The target was a DUF5082 domain-containing protein from Acinetobacter.

Target sequence: MSITKNQLHDRIKDLQVRAYNISEKLNNAGNKEYQSNLFIHSTGNDERMDYGVDSAWYAKLSNKNESVRDNLEVIYRTLIDNDYSDNELKILSDKLDHYTQELTAIEQEYHR

Starting nanobody, numbered sequentially along the chain: QVQLQESGGGLVQPGGSLRLSCAASGSISGFFLMGWYRQAPGKQRELVAAIDRSGSTDYADSVKGRFTISRDNAKNTVYLQMNSLKPEDTAVYYCTALSKEDFELYWGQGTQVTVSS

Folding the sequences together gives this model.
């Protein structure tokens, strides 16, 4: 079964939406963690305190996610305007498999 | 293995011109696309111009009619001619190239363009 340009186009769009959603969740989680820490300190109730490590962790995940988003945008632009051989489409499919794994790993890390 | 080296940045007055160059080195079967992104302090990186292997070009709306991208395939070099420069064009400009071997996007180290009166 040959891999089609249209199938890869759809995969890229799906991954772009997924990476956008990850970016929004990471931003929201960072904001909620900061607000929770401010509230806890203002009330003197210190129940969750690993904010510094959490901030670096969120920044690391965000950098990985943004790198995937940048690459997907360039690939998307290239795919629209070009014809590709079957071998080139296979290479792209493998690359998108790697991005799928990376976004899944980020999502799993976020839920922890 | 791909390395991209930008040159041609600098300080220029509004209305002036600059020409950026980016030479690719390394052992490669070629690129689907070469292009330029820019990033100003405190802003997200944005596409400026791109040119694919067929010579087809794409430009950000903010630079259309002022900037021209061109490519010398024999030298694996891409150029960005920037005319009618404005202070809002001030940024670090990064060369990019999408490799045919692995669909990996490579980035140069960046060259500073400053448009100031």
């Amino acid at each position: 079964m040959s891999i089609t340009k249209n199938q890869l186009h759809d995969r890229i769009k799906d991954l772009q939406v997924r990476a956008y959603n990850i970016s929004e969740k990471l931003n929201n989680a960072g904001n909620k963690e900061y607000q929770s820490n401010l509230f806890i300190h203002s009330t003197g109730n210190d129940e969750r305190m690993d904010y510094g490590v959490d901030s670096a962790w969120y920044a690391k995940l965000s950098n990985k996610n943004e790198s995937v988003r940048d690459n997907l945008e360039v690939i998307y632009r290239t795919l629209i305007d070009n014809d590709y051989s079957d071998n080139e489409l296979k290479i792209l499919s493998d690359k998108l498999d790697h991005y799928t794994q990376e976004l899944t790993a980020i999502e799993q890390e976020y839920h922890r | 293995q791909v390395q991209l080296q930008e040159s041609g940045g600098g300080l220029v007055q509004p209305g002036g011109s600059l020409r950026l160059s980016c030479a690719a080195s390394g052992s490669i079967s070629g690129f689907f696309l070469m292009g330029w992104y820019r990033q100003a302090p405190g802003k997200q990186r944005e596409l400026v111009a791109a040119i694919d292997r067929s010579g087809s070009t794409d430009y950000a709306d903010s630079v259309k009619g002022r900037f021209t991208i061109s490519r010398d395939n024999a030298k694996n070099t891409v150029y960005l001619q920037m005319n009618s420069l404005k202070p809002e064009d001030t940024a670090v400009y990064y060369c990019t190239a999408l490799s045919k071997e692995d669909f990996e996007l490579y980035w140069g180290q960046g060259t500073q363009v400053t448009v100031s009166s």

All structures and effects on binding described here were computed, not measured.

The first design carried D58Q in CDR2, where the binder's Asp58 formed a salt bridge with target Arg77. Predicted binding stayed about the same, and the starting nanobody remained the current lead. Gln58 only grazed target Arg77 and Asp81, which suggested that the salt bridge had contributed little.

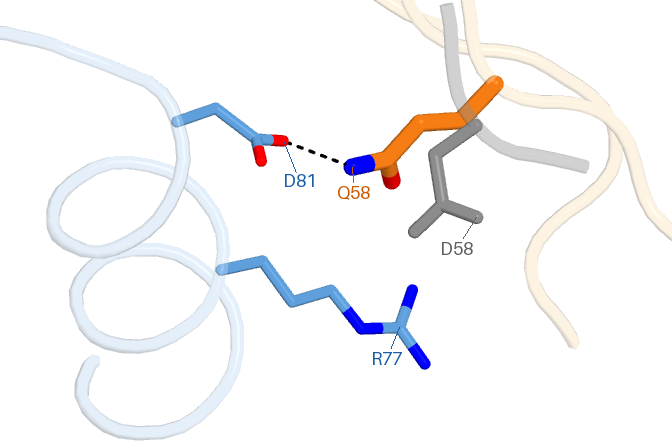
D58Q beside target Arg77 and Asp81, with the old side chain in gray, the new one in orange and target residues in blue. Each close-up shows one of several predicted models, with close polar atoms joined by dashes; the text follows the consensus of the predictions, so the two can differ.

In F32L+R53E, the substitutions replaced Phe32 of CDR1, which lay against target Thr78, Tyr84 and Glu88, and Arg53 of CDR2, which hydrogen-bonded to the target's Asp83 backbone and paired with its Glu88. Predicted binding went down. Leu32 retained only Tyr84 and Glu53 made no lasting contact, although binder Trp107 reached target Asp70. A carboxylate may have been unwelcome beside this acidic patch, but the two effects were not separated.

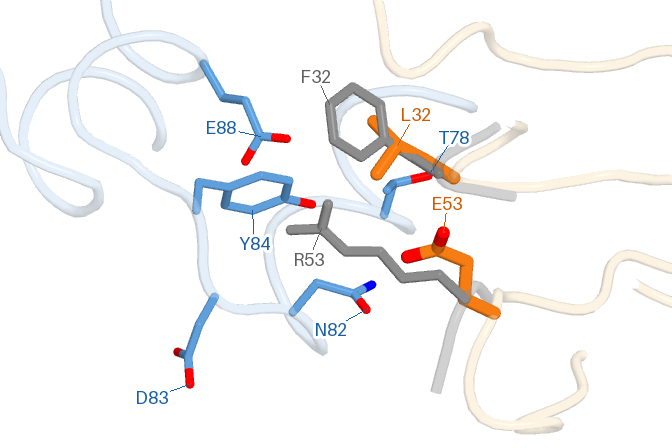
F32L+R53E with target Thr78, Asn82, Asp83, Tyr84 and Glu88.

D52L altered a CDR2 aspartate that hydrogen-bonded to target Asn82 and sat close to the like charge of target Asp81. The edited binder was predicted to bind more strongly and became the current lead. Leu52 rested against Asp81, while contacts elsewhere were rearranged. Relief of charge repulsion probably outweighed the lost hydrogen bond.

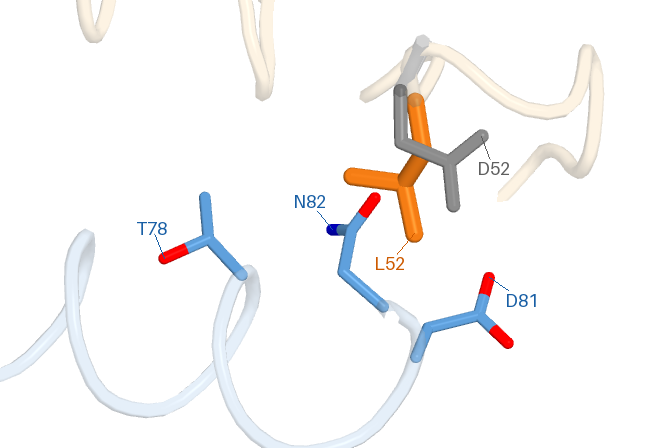
D52L with target Thr78, Asp81 and Asn82.

The L33V design was built from the new lead, in which Leu33 of CDR1 contacted target Arg77 and Thr78. It was the stronger binder in the prediction and was carried forward. The pose shifted, placing Val33 against target Val74 and Thr78. In the binder's framework, Tyr37 moved from target Glu73 to Asp70, gaining a hydrogen bond to its backbone, and Leu47 picked up Glu73. The shorter side chain may have let the nanobody settle more favorably on the helix.

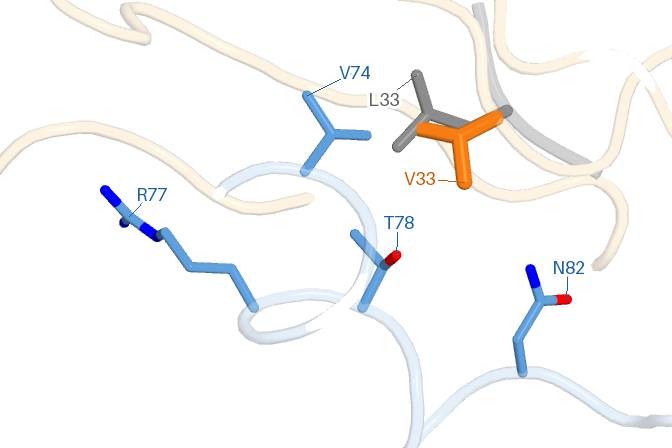
L33V with target Val74, Arg77, Thr78 and Asn82.

F32Y added a hydroxyl to the CDR1 ring that lay against target Tyr84 and Glu88. It pushed predicted binding downward and was dropped. Tyr32 kept that packing, hydrogen-bonded to Glu88 and made a backbone hydrogen bond to target Asn82. These contacts did not explain the decline.

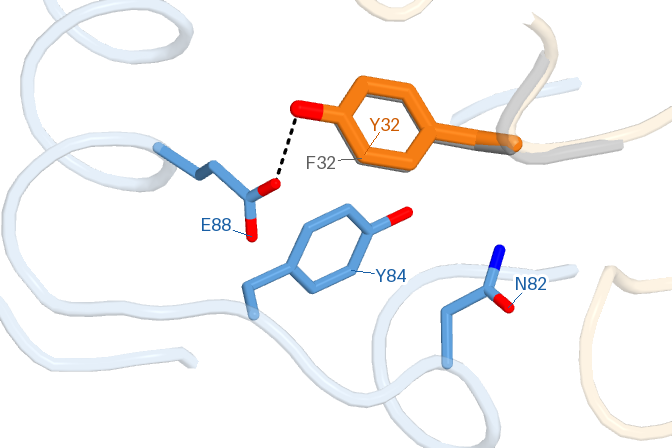
F32Y with target Asn82, Tyr84 and Glu88.

F103M replaced a CDR3 phenylalanine that nestled among target Ile75, Tyr84, Glu88, Ile91 and Leu92, with its backbone hydrogen-bonded to target Asn71. With this substitution, modelled affinity fell sharply. Met103 touched Tyr84, Ile91, Leu92 and Lys95 on the target but lost Ile75, Glu88 and the hydrogen bond, and binder Leu47, Leu52 and Tyr59 also lost contacts. A slender, flexible chain probably filled this largely hydrophobic pocket less well than a broad, rigid ring.

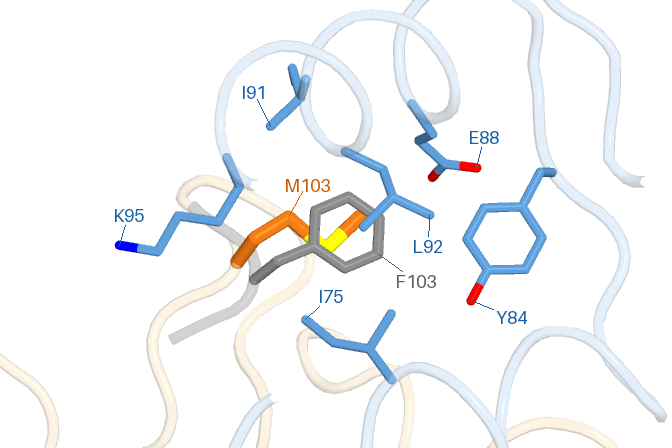
F103M with target Ile75, Tyr84, Glu88, Ile91, Leu92 and Lys95.

L98I+D102N changed two CDR3 residues: Leu98 contacted target Val74 and Ile75, whereas Asp102 only brushed target Ile91 and Lys95. Predicted binding held roughly level, and the lead was kept. Ile98 retained only Val74, and Asn102 remained peripheral. Binder Arg53 and Ser54 gained hydrogen bonds around target Asp81 and Asn82, perhaps offsetting contacts lost by binder Tyr37 and Leu47.

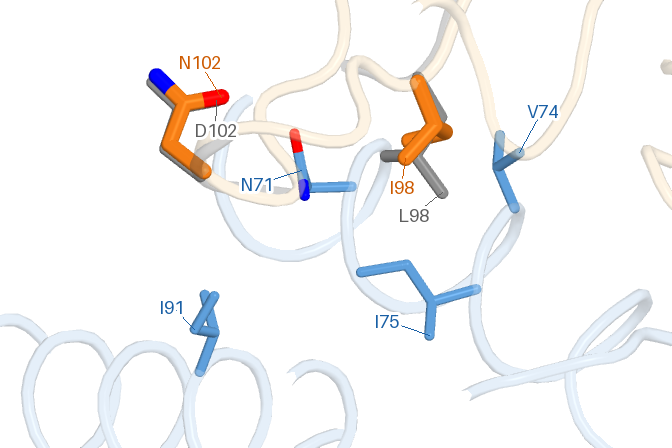
L98I+D102N with target Asn71, Val74, Ile75 and Ile91.

F32P+F103S removed both the ring lying against target Tyr84 and Glu88 and the ring occupying the pocket at target Ile75, Ile91 and Leu92. Predicted binding dropped steeply. The binder could not be placed reliably, so no new contacts could be assigned. A small polar serine would be expected to leave the pocket unfilled, consistent with F103M, although proline may also have distorted CDR1.

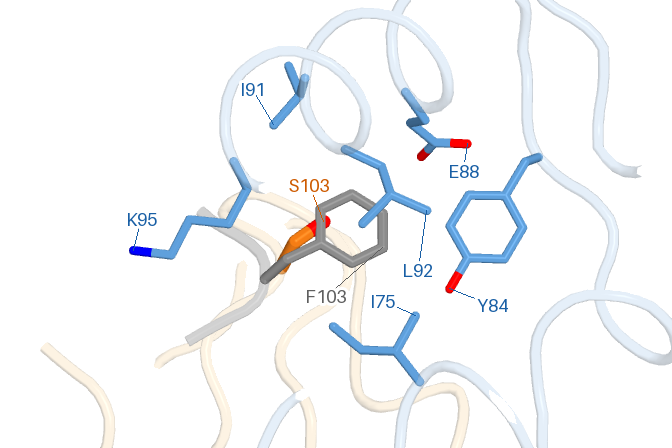
The F103S substitution with target Ile75, Tyr84, Glu88, Ile91, Leu92 and Lys95.

E104D shortened the CDR3 side chain that formed a salt bridge with target Lys95. This design was predicted to bind about as strongly as the current lead and did not replace it. Asp104 preserved the salt bridge, presumably because the flexible lysine could reach a carboxylate at either length.

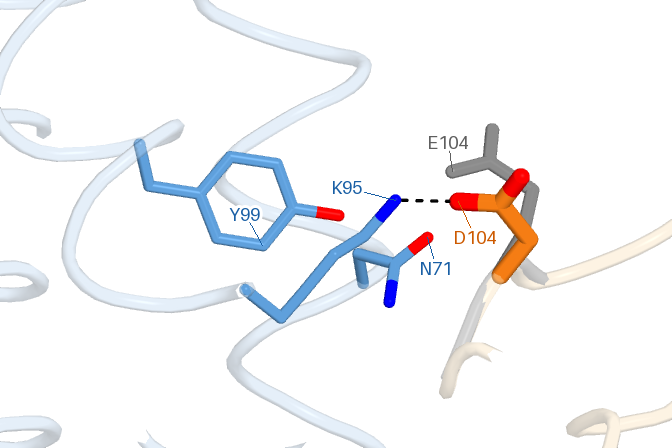
E104D with target Asn71, Lys95 and Tyr99.

F32L was then made alone in the current lead, where Phe32 still contacted target Tyr84 and Glu88. The design was neither clearly stronger nor weaker in the prediction and was set aside. Leu32 gave up that packing and made a backbone hydrogen bond to target Asn82, while binder Phe103 lost its bond to target Asn71. The ring at position 32 thus appeared dispensable. This pointed to R53E as the likelier cause of the F32L+R53E decline, although the background had since changed.

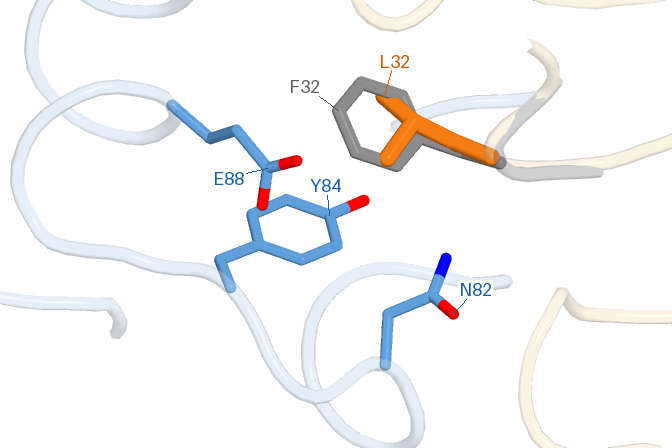
F32L with target Asn82, Tyr84 and Glu88.

F32H+S54N paired another replacement of the ring beside target Tyr84 and Glu88 with a substitution at CDR2 Ser54, which had no persistent contact. Together they pushed predicted binding upward, and the design became the current lead. His32 kept the packing and added a backbone hydrogen bond to target Asn82, while Asn54 bonded to the backbone of target Asp81. At target Arg77, binder Leu47 took over a backbone hydrogen bond from Tyr59. The longer reach of asparagine may have helped, particularly as the Asn82 bond had brought no gain with tyrosine or leucine at position 32, but neither substitution was isolated.

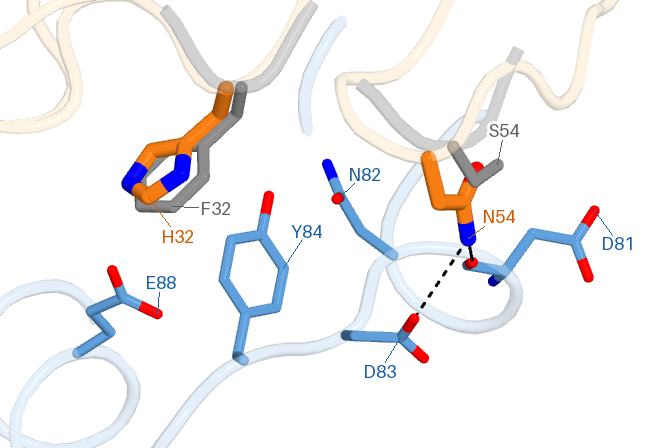
F32H+S54N with target Asp81, Asn82, Asp83, Tyr84 and Glu88.

G30S+Y59K altered Gly30 of CDR1, which made no stable contact, and Tyr59 of CDR2, which lightly touched target Arg77. Modelled affinity was essentially preserved, and the lead was unchanged. Ser30 did not engage the target. Lys59 made a backbone hydrogen bond to Arg77 as binder Leu47 lost its own, an apparently even exchange.

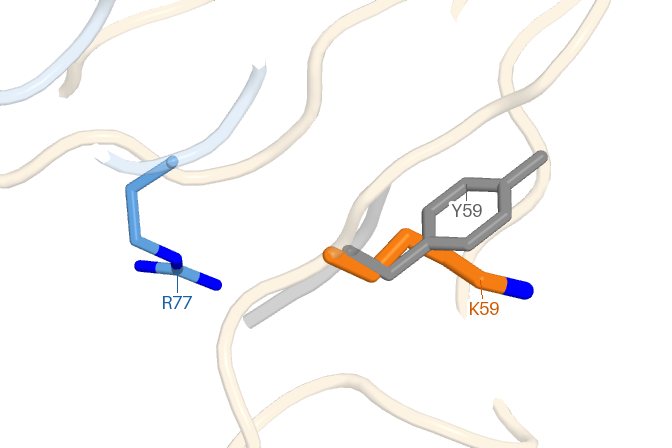
The Y59K substitution with target Arg77.

G30S+R53S combined the same CDR1 substitution with replacement of Arg53, which by then, like Gly30, had no sustained contact with the target. Predicted binding went up, and both substitutions were carried forward. Ser53 hydrogen-bonded to target Asn82, and neighboring Asn54 gained packing and a backbone hydrogen bond with the same residue. Ser30 again made no lasting contact. A small polar residue at position 53 probably let CDR2 fit the target loop more closely, although an indirect contribution from G30S could not be excluded.

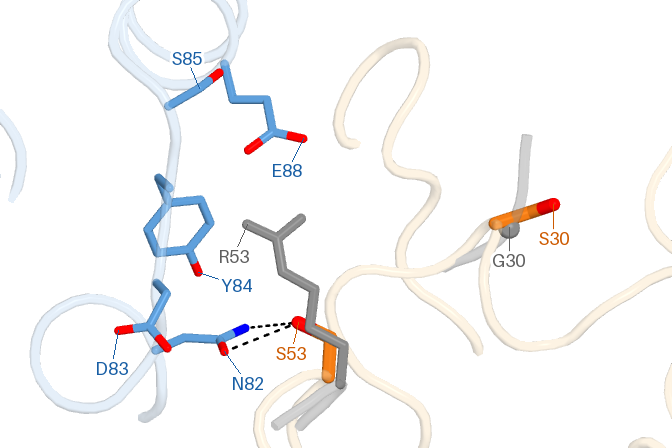
G30S+R53S with target Asn82, Asp83, Tyr84, Ser85 and Glu88.

S53E+L105D replaced the serine bonded to target Asn82 and a CDR3 leucine that lay against target Asp70, Asn71 and Val74, with a backbone hydrogen bond to Asn71. Predicted binding fell far below that of the current lead. No dependable binding geometry emerged. Both substitutions brought negative charge toward acidic parts of the target, and L105D also removed a hydrophobic side chain, so either could have been responsible.

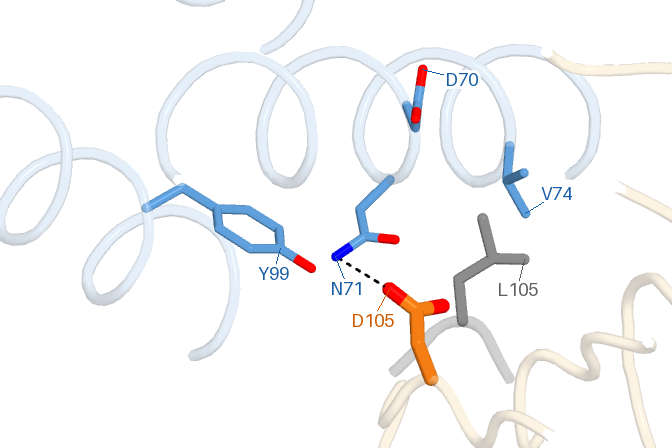
The L105D substitution with target Asp70, Asn71, Val74 and Tyr99.

L52M exchanged the CDR2 leucine that contacted target Thr78, Asp81 and Asn82. The design was predicted to bind about as strongly as the lead, which was retained. Met52 touched the same residues, suggesting that an uncharged, nonpolar side chain mattered more here than its exact shape.

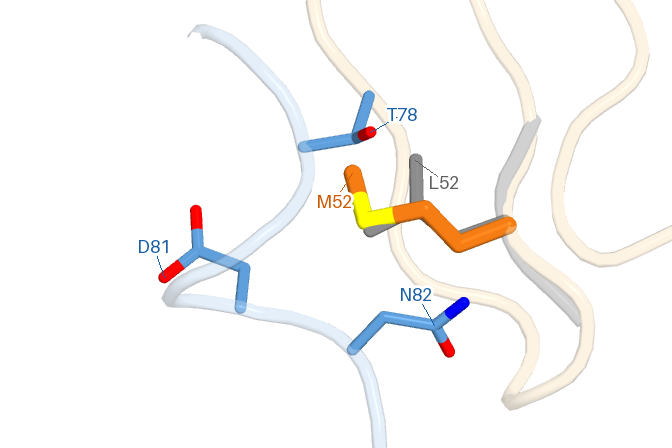
L52M with target Thr78, Asp81 and Asn82.

The L105F design was built from the current lead, replacing the leucine beside target Asp70, Asn71 and Val74 with an aromatic residue. It was by far the weaker binder in the prediction. Its position on the target was uncertain, leaving no contacts to interpret. Hydrophobicity alone was apparently insufficient, and the ring may have been too bulky for the space against the helix.

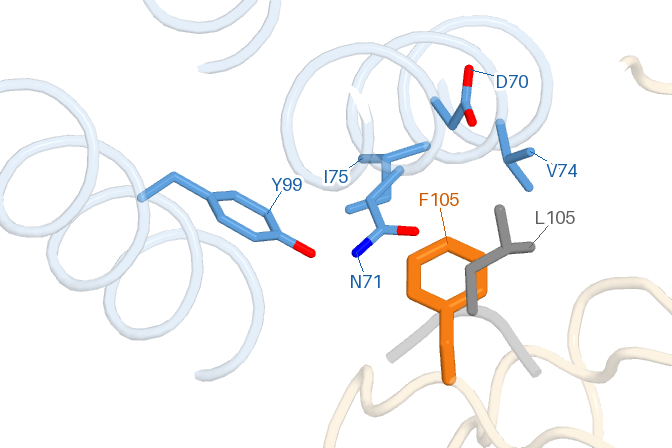
L105F with target Asp70, Asn71, Val74, Ile75 and Tyr99.

L98F+L105W enlarged both Leu98, which contacted target Val74 and Ile75, and Leu105, which contacted target Asp70, Asn71 and Val74. The pair drove predicted binding sharply downward. The model gave no trustworthy arrangement of the complex. Crowding around Val74 was a plausible cause and agreed with L105F, but the effect of L98F alone remained unknown.

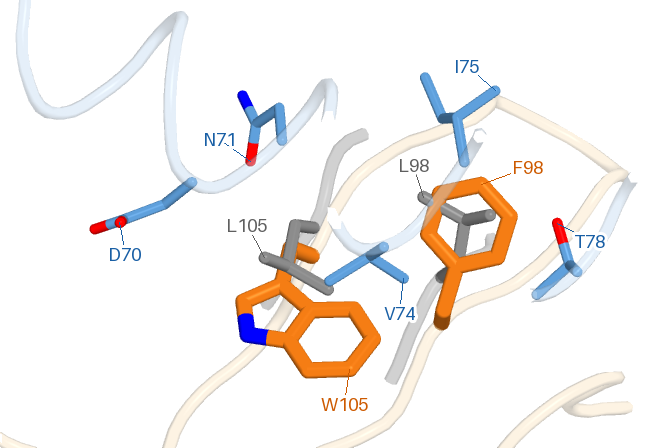
L98F+L105W with target Asp70, Asn71, Val74, Ile75 and Thr78.

The best design overall carried G30S+F32H+L33V+D52L+R53S+S54N. It was predicted to bind far more strongly than the starting nanobody, and its interface was modelled with confidence.

Its sequence was: QVQLQESGGGLVQPGGSLRLSCAASGSISSFHVMGWYRQAPGKQRELVAAILSNGSTDYADSVKGRFTISRDNAKNTVYLQMNSLKPEDTAVYYCTALSKEDFELYWGQGTQVTVSS

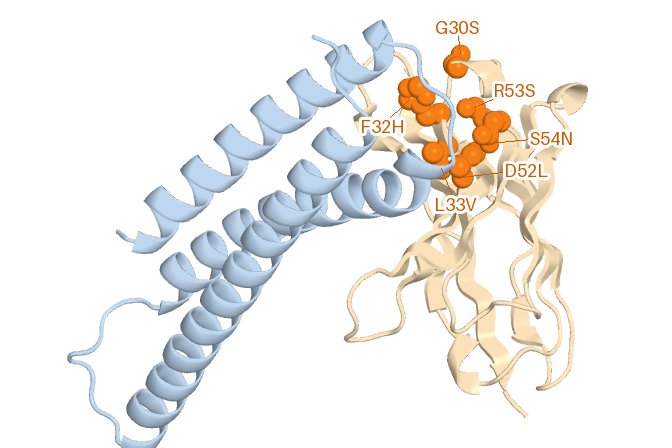
The whole final complex, with the target in pale blue, the binder in pale orange and side chains that differ from the start as orange spheres.

The predictions favored a binder anchored by CDR3, with phenylalanine at position 103 in the pocket formed by target Ile75, Tyr84, Ile91 and Leu92, and leucine at 105 against target Asp70, Asn71 and Val74. Compact aliphatic residues suited the helix around target Val74 and Thr78, namely valine at binder position 33 and leucine at 98. Either acidic residue served at 104 opposite target Lys95. In the framework, Tyr37, Arg45 and Trp107 met target Asp70 and Leu47 lay along the same helix, although none of these was varied.

Near the target's Asp81 to Tyr84 segment, the predictions favored leucine or methionine at binder position 52 and small, neutral hydrogen-bonding residues beside it, serine at 53 and asparagine at 54. Position 32 accommodated histidine, phenylalanine or leucine, and the salt bridge from Asp58 appeared optional. The predictions argued against tyrosine at 32, loss of the ring at 103, an aromatic residue at 105 and negative charge at 52. Acidic residues at 53 or 105 also appeared unfavorable, though they were examined only alongside other substitutions.